# Nanobody variants against a SocA-like Panacea domain protein

Target, an antitoxin SocA-like Panacea domain-containing protein from Alphaproteobacteria: MYGYKERKAAQVAAFFAQKEQGSINVLKLAKLLYLTERESMMRFDEPMFFDRLVSMDHGPVTSIALNQVNGLSQSTYWDAYIVGRTGYDINSLEGLAAESLNELSKADLRILEDLWNLFGAMSQYQLRDWTHANCPEWENPHGSSEPIPHDRVFKFLGKEHADLLSEAVLAYRAKAQMLEASC

Starting binder, a 123-residue nanobody (VHH): QWQLVESGGGLVQAGGSLRLSCTASGFTISTYILGWYRQTAGNEREWVAFINSRGVTLYADSVKGRFTISRDNAKNTVYLQMNSLKPEDTAVYYCAAIGLYAGYYPRGSSFYWGQGTPVTVSS

Modelled complex:
Amino acid sequence: MYGYKERKAAQVAAFFAQKEQGSINVLKLAKLLYLTERESMMRFDEPMFFDRLVSMDHGPVTSIALNQVNGLSQSTYWDAYIVGRTGYDINSLEGLAAESLNELSKADLRILEDLWNLFGAMSQYQLRDWTHANCPEWENPHGSSEPIPHDRVFKFLGKEHADLLSEAVLAYRAKAQMLEASC
Amino acid sequence: QWQLVESGGGLVQAGGSLRLSCTASGFTISTYILGWYRQTAGNEREWVAFINSRGVTLYADSVKGRFTISRDNAKNTVYLQMNSLKPEDTAVYYCAAIGLYAGYYPRGSSFYWGQGTPVTVSS
Repeated sequence: MYGYKERKAAQVAAFFAQKEQGSINVLKLAKLLYLTERESMMRFDEPMFFDRLVSMDHGPVTSIALNQVNGLSQSTYWDAYIVGRTGYDINSLEGLAAESLNELSKADLRILEDLWNLFGAMSQYQLRDWTHANCPEWENPHGSSEPIPHDRVFKFLGKEHADLLSEAVLAYRAKAQMLEASC
Repeated sequence: QWQLVESGGGLVQAGGSLRLSCTASGFTISTYILGWYRQTAGNEREWVAFINSRGVTLYADSVKGRFTISRDNAKNTVYLQMNSLKPEDTAVYYCAAIGLYAGYYPRGSSFYWGQGTPVTVSS
């Protein structure tokens, strides 16, 4: 997906894994990655790492990061922060210093800390149930997956110009596509 | 001045009941998700319950069937009715307001916390 900020997404995943002493449940991480995008859209009118948003049976996800978490795609950026999966747990690189998370601004870190303060003590199942009840953009896909358009999220967030904000996401992706083509 | 103020904590015998209240000032709770959390000294904060603007509730397994969260938008207040209390329910209880809709939250925060009310359940 053009415009996806893979290194930033991996650093967000590493942040949450470090809160769980380097190892975090995959379902819990998937919900926190989605809630990170959603909170950035609420505070700053744009997603944090520009992933693709999808409804799945166990709640909304960021699908590119979820594939990388599950080992379904290879990336040198992701591997710099996330060393793999053990059973249902995702492991961050051992000894990772906080200052090495240099794609995360102070505003980004404020979002991540606030989300951890609210949800860090929930189990993966409690957090899933929370997203089912409180992310109305999620629609039960009955065993499949369904895209969540960014304008749908912005509308449920109460944004007055949800369509324009969604077009800004598309414009960012188009710009990223052109920059990749010129390299 | 945005505040959440908890009240109703205290000392109670095991098997007893308490009703906690949390009143918001400086904002209206009607569009917020409201939650209760608890914390013991030296431990991480534990989520207890939430209620959203449409009245949908969710409870931690440790309190399900014993605790009931409710809201009164006209009084700008959220409640936690705690029945069949156990010594392990001893904690400082915090309320939280979570904004999932654009609007009244200042830049950089969608979340508000109360200052806490202590609850002690003696055996």

The site is mostly helical. At the start, binder I33, F50, N52 and R54, from CDR1 and CDR2, gather around target W130, A133 and N134. Target L118 meets the binder's framework Y37 and its CDR3 residues I98 and F111, while framework W47 lies against target M122 and Q126. CDR3 also reaches target E39 and R43 and a target loop running from F156 to K159.

Numbering is sequential along each chain and follows no antibody scheme. All structures and binding effects here are computed predictions, and none has been measured. Each round alters the working design, meaning the best variant so far.

## Round 1: L100D

L100D is flagged as a possible no-op for predicted affinity. The CDR3 leucine rests against target W130 and N134, whereas aspartate only grazes target M42 and F156. Trading a hydrophobic side chain for a charge at no clear cost suggests that this packing contributes little. The working design keeps L100.

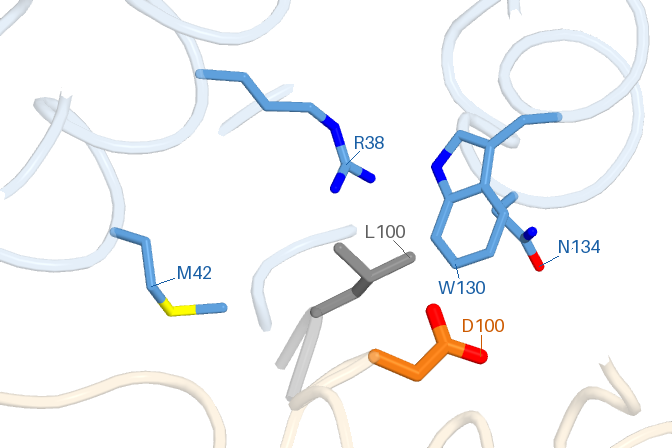
L100D with target R38, M42, W130 and N134, showing the old side chain in gray, the new one in orange and target residues in blue. Throughout, dashed lines are the polar contacts of just the one model drawn; the text follows the consensus of the predictions, so the two can differ.

## Round 2: R54S

If R54S is introduced, binding is predicted to stay about the same. The CDR2 arginine hydrogen-bonds to the backbone of target A133, and serine makes no lasting contact. Binder L100 also loses its packing against target W130 and N134. Both interactions appear dispensable, but the replacement is not carried forward.

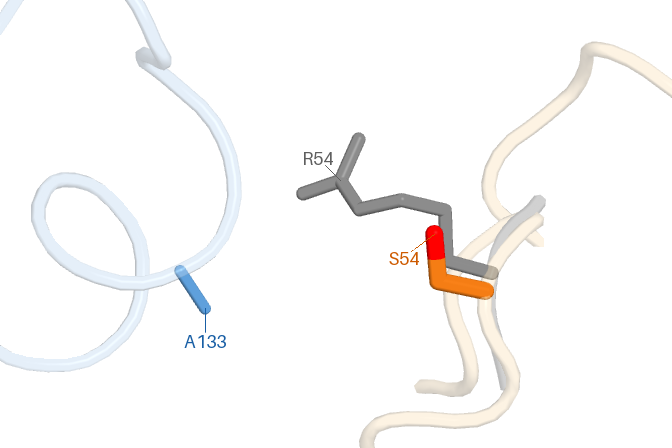
R54S beside target A133.

## Round 3: G99D and F111W

Introducing G99D and F111W into CDR3 sharply decreases predicted affinity. Binder G99 lightly touches target M42, and binder F111 sits against target D114 and L118. The variant cannot be placed reliably, so its contacts are unknown. Aspartate may be unwelcome near a methionine, or tryptophan may be too large for the space phenylalanine fills, but the round cannot separate these effects. Neither replacement is kept.

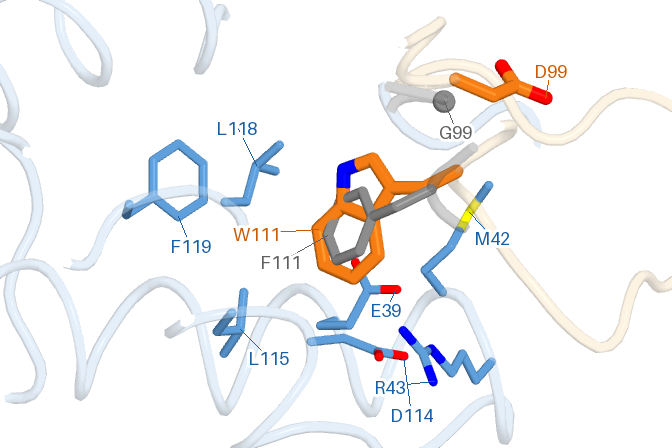
F111W and G99D with target E39, M42, R43, D114, L115, L118 and F119.

## Round 4: N52D, Y101F and F111W

Consider N52D, Y101F and F111W. Relative to the working design, computed affinity is greatly lowered, and the set is dropped. Beforehand, binder N52 in CDR2 hydrogen-bonds to target N134, and binder Y101 in CDR3 leans on target F156. Afterward, there is no dependable model of the complex. Aspartate removes a hydrogen-bond donor and adds charge, while Y101F removes a hydroxyl. F111W is a suspect because it recurs from round 3, though it is not isolated.

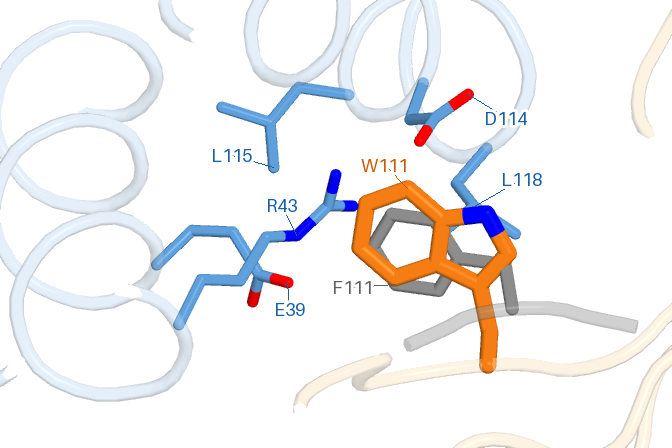
F111W among target E39, R43, D114, L115 and L118.

## Round 5: S110D

Given S110D, the variant is expected to fall short of the working design in binding. The CDR3 serine hydrogen-bonds to target E39, and with aspartate the binding arrangement becomes uncertain. Repulsion is a plausible cause, since a neutral donor gives way to a negative charge beside a glutamate. The working design retains serine.

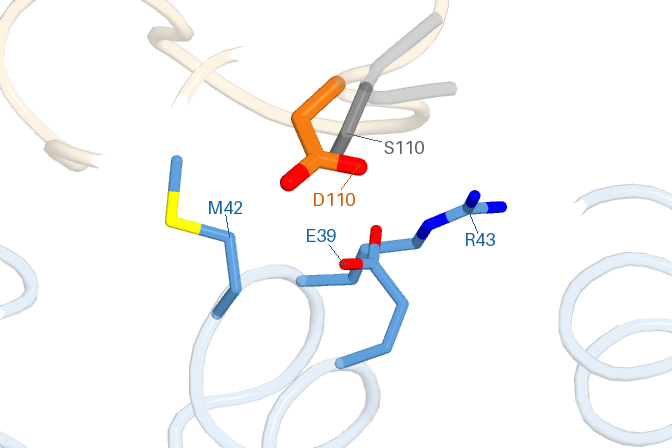
S110D with target E39, M42 and R43.

## Round 6: Y105R

Introduced into the working design, Y105R produces a predicted gain in binding. The CDR3 tyrosine has no stable contact, whereas arginine lies against target M42. Its long, flexible side chain may reach a surface that the ring cannot. Binder L100 loses its packing against target W130 and N134, again suggesting that this matters little. Y105R is carried forward.

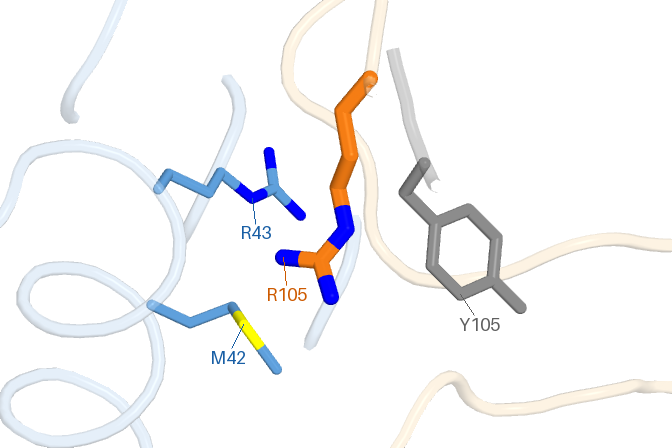
Y105R near target M42 and R43.

## Round 7: L34M, Y101S and R105L

L34M, Y101S and R105L together are flagged for a predicted loss of affinity. Binder position 34, in CDR1, has no lasting target contact with either side chain. Binder Y101 skims target M42 and F156 through G158, while serine skims target R38 and M42. Leucine at binder position 105 loses arginine's contact with target M42. Reduced contact with that methionine or the loop could explain the result. All three replacements are discarded.

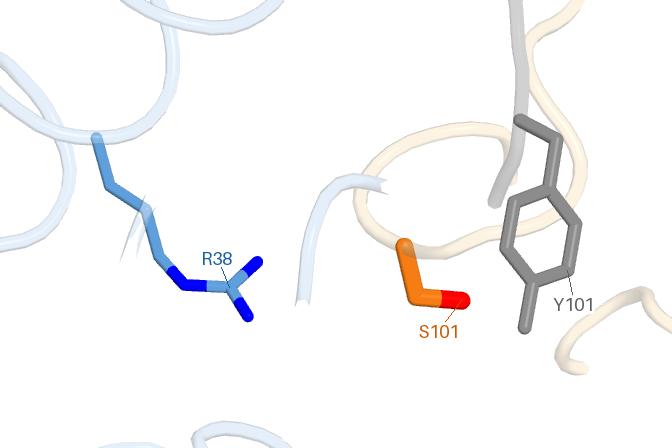
Y101S and target R38, with the old binder laid onto the new pose.

## Round 8: I33H and F50Y

If I33H and F50Y are introduced, binding is predicted to weaken severely. Binder I33 and F50 both press against target W130 and N134, with F50 also reaching target A133. No trustworthy pose emerges for the variant. Both replacements add polar groups around the target tryptophan, which may favor nonpolar neighbors. The working design is unchanged.

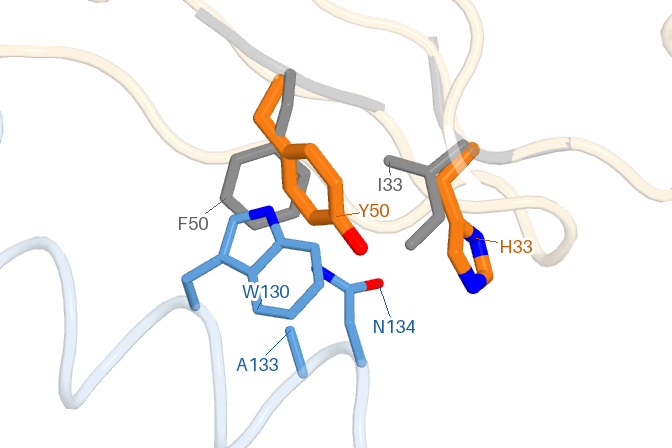
F50Y and I33H with target W130, A133 and N134, the variant laid onto the earlier design's pose.

## Round 9: F50H

Introducing F50H alone decreases modelled affinity. Histidine exchanges phenylalanine's packing against target W130, A133 and N134 for a hydrogen bond to W130 and contact with target M122. Elsewhere, the backbone of binder Y59 gains a hydrogen bond to target Q126, and binder A102 meets target M42. These additions apparently do not repay the loss of a hydrophobic ring against the tryptophan, so F50 stays.

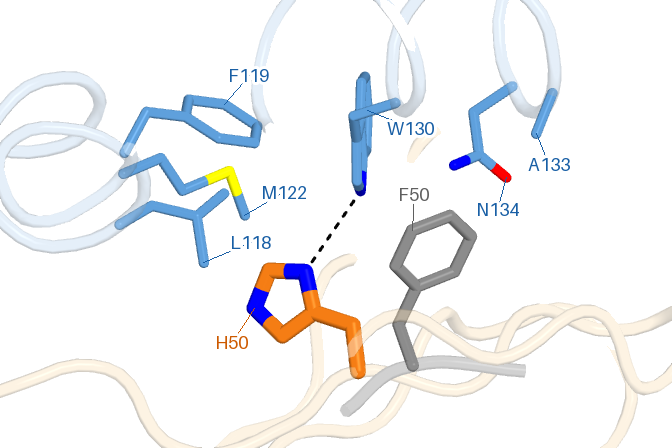
F50H with target L118, F119, M122, W130, A133 and N134.

## Round 10: V56F, Y101M and A102I

Consider V56F, Y101M and A102I. Predicted affinity is lower than that of the working design. In CDR2, binder F56 makes fuller contact with target A133 than valine does, and binder F50 gains target F119.

In CDR3, however, M101 only brushes target F156. Binder A102 has a backbone-to-backbone hydrogen bond with target L157 and rests against target K159, and isoleucine loses both, merely grazing target M42 and G158. Binder R105 also leaves target M42. The CDR3 losses may outweigh the added packing, and the set is not kept.

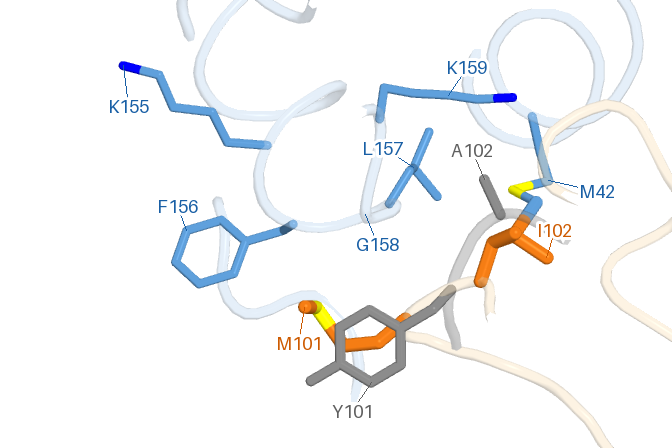
A102I and Y101M with target M42 and K155 through K159.

## Round 11: G99P and S110Q

Given G99P and S110Q, the variant is expected to surpass the working design in binding. Proline settles against target M42, which glycine scarcely reaches, and binder F111 gains contact with target E39. Glutamine gives up serine's hydrogen bond to E39 without finding a steady partner, and binder R105 loses its contact with target M42.

Proline may help by adding nonpolar surface and stiffening CDR3, although neither replacement is tested alone. Both enter the working design.

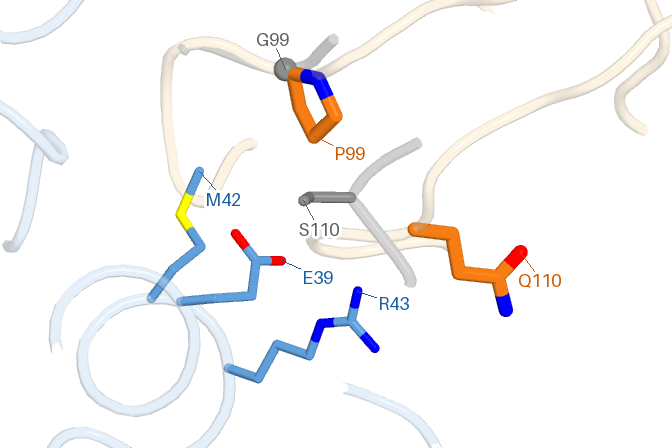
S110Q and G99P with target E39, M42 and R43.

## Round 12: N52Y, L100M and S109W

Introduced into the working design, N52Y, L100M and S109W produce a large loss in predicted binding. Before the change, binder N52 hydrogen-bonds to target N134, binder L100 skims target M42, F156 and L157, and binder S109 in CDR3 rests on M42. The variant's placement is unresolved. Large aromatic rings at positions 52 and 109 could crowd the interface, which seems a likelier cause than the conservative L100M. None is retained.

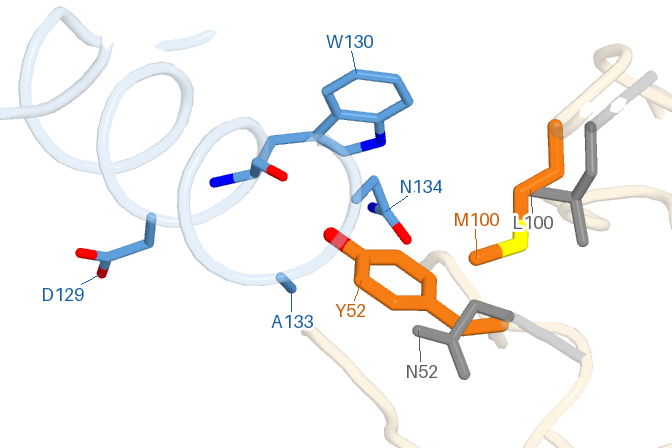
N52Y and L100M with target D129, W130, A133 and N134, the variant laid onto the earlier design's pose.

## Round 13: I33T and F111I

The pair I33T and F111I is flagged for a large drop in predicted affinity. Binder I33 covers target W130 and N134, while binder F111 nestles among target E39, D114, L115 and L118. The variant yields no reliable complex. Threonine is smaller and more polar than isoleucine, and isoleucine lacks phenylalanine's broad ring, so packing may suffer at either patch. The pair is dropped.

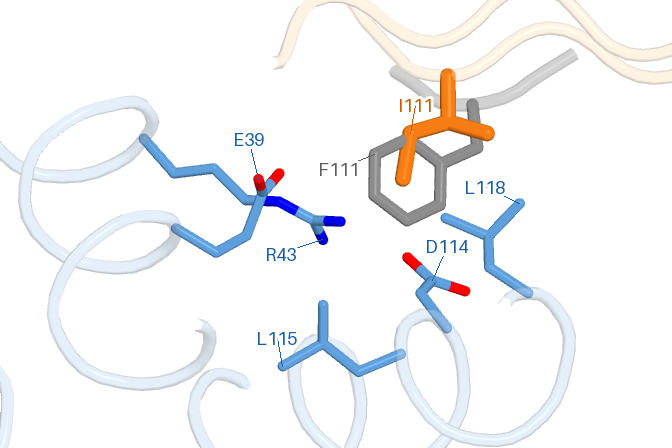
F111I among target E39, R43, D114, L115 and L118.

## Round 14: A102P and S109Y

If A102P and S109Y are introduced, binding is expected to weaken. Tyrosine keeps serine's contact with target M42, adds target R43 and hydrogen-bonds to target E39. Proline touches target M42 and K159 but loses alanine's backbone hydrogen bond with target L157, consistent with its lack of a backbone NH.

Binder Y101 gains target G158, while binder F50 loses target M122 and binder P99 loses target M42. As in round 10, the missing backbone bond may outweigh the new contacts. Neither replacement is kept.

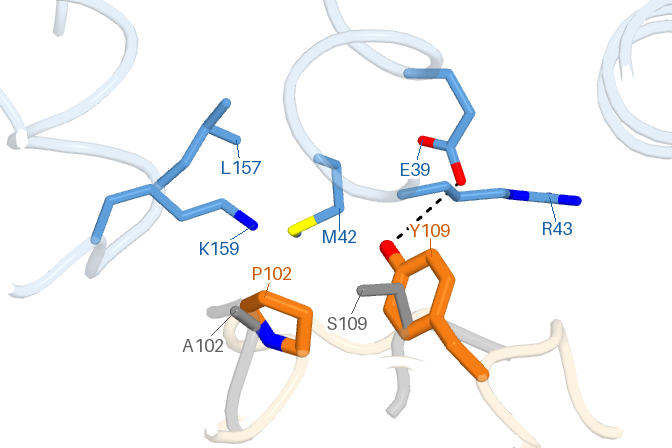
A102P and S109Y with target E39, M42, R43, L157 and K159.

## Round 15: L100V, Y101V and S109R

Introducing L100V, Y101V and S109R increases predicted affinity. Binder V100 skims target M42, F156 and L157, just as leucine does. Binder V101 lies against target L157 and G158, where tyrosine engages only L157. Arginine gives up serine's contact with target M42 and just reaches the target's R110, and binder P99 also loses its packing against M42.

The compact valine at 101 may fit the target loop better, but the contacts do not clearly explain the gain. All three replacements are carried forward.

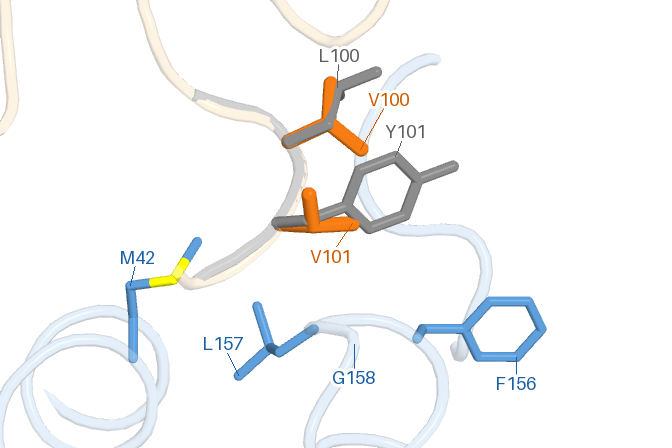
Y101V and L100V with target M42, F156, L157 and G158.

## Round 16: F111N

Consider F111N. Relative to the working design, modelled affinity is far lower. Phenylalanine fits against target E39, D114, L115 and L118, whereas asparagine makes only glancing contact with target R43, D114 and L118. This single replacement isolates the position, and the likely explanation is that a small polar amide cannot cover the target leucines as the ring does. F111 stays.

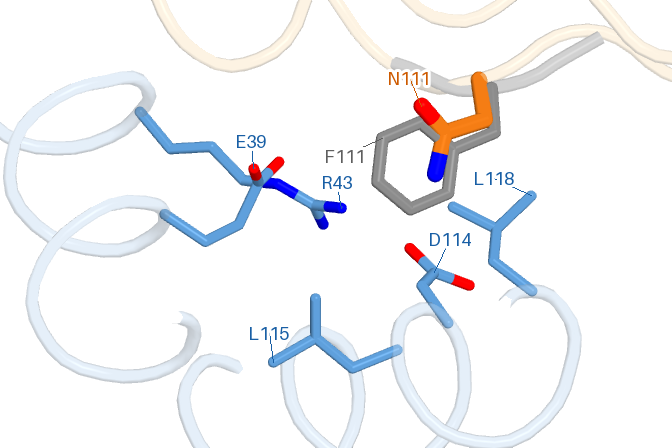
F111N among target E39, R43, D114, L115 and L118.

## Round 17: N52T, Q110Y and F111W

Given N52T, Q110Y and F111W, the variant is expected to fall far short of the working design in binding. In the working design, binder N52 hydrogen-bonds to target N134 and the A133 backbone, binder Q110 lies against target R43, and binder F111 sits as in round 16. The variant's contacts cannot be read with confidence. Threonine may not reach asparagine's partners, and the larger rings may crowd their neighbors. The set is discarded.

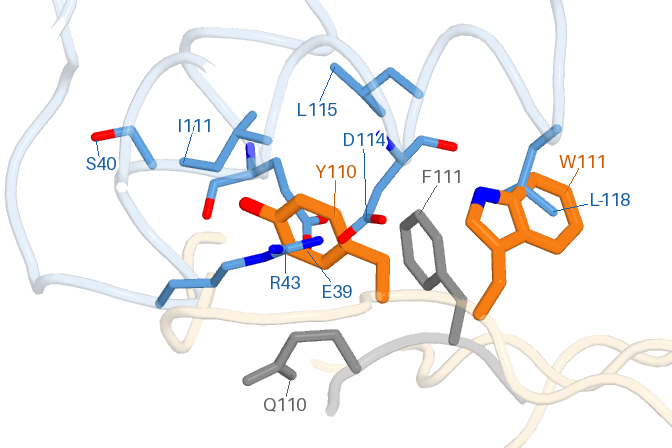
F111W and Q110Y with target E39, R43, D114, L115 and L118, the variant laid onto the earlier design's pose.

## The design with G99P, L100V, Y101V, Y105R, S109R and S110Q

The best design overall comes from round 15: QWQLVESGGGLVQAGGSLRLSCTASGFTISTYILGWYRQTAGNEREWVAFINSRGVTLYADSVKGRFTISRDNAKNTVYLQMNSLKPEDTAVYYCAAIPVVAGYRPRGRQFYWGQGTPVTVSS

It is predicted to bind far better than the start, and its interface is modelled with confidence. All six replacements lie in CDR3.

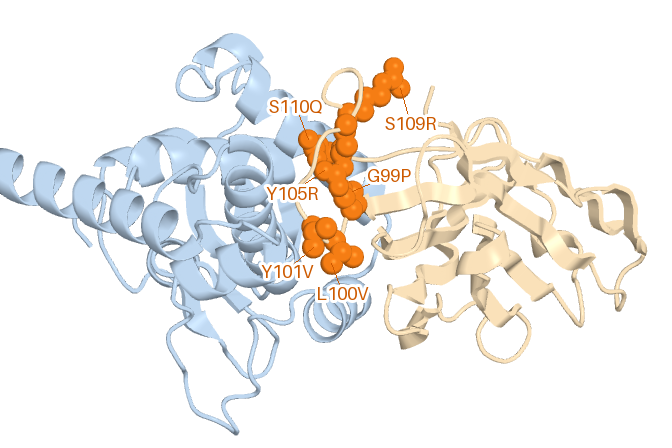
The whole final complex, with the target in pale blue, the binder in pale orange and side chains that differ from the start as orange spheres.

## What this target wants from a binder

The predictions favor phenylalanine at binder position 111, against target L115 and L118, and at binder position 50, against target W130 and M122. A single polar replacement at either lowers predicted binding, severely so at 111. Every variant with tryptophan or isoleucine at 111 also fares far worse, though each carries other changes.

Combined replacements give more tentative support to a nonpolar binder I33 beside target W130, a hydrogen-bonding amide at binder N52 for target A133 and N134, and a small binder A102 whose backbone can pair with target L157. Binder Y37, W47, L58, I98 and W113 also line the final interface but are untested.

The predicted gains come from CDR3: R105 alone, P99 with Q110, and V100 with V101 and R109. The predictions argue against aspartate at binder position 110 near target E39, polar replacements at 33 and 50, and bulk or proline at 102. They favor preserving the hydrophobic core of the interface and the backbone pairing with the target loop over adding contacts at their expense.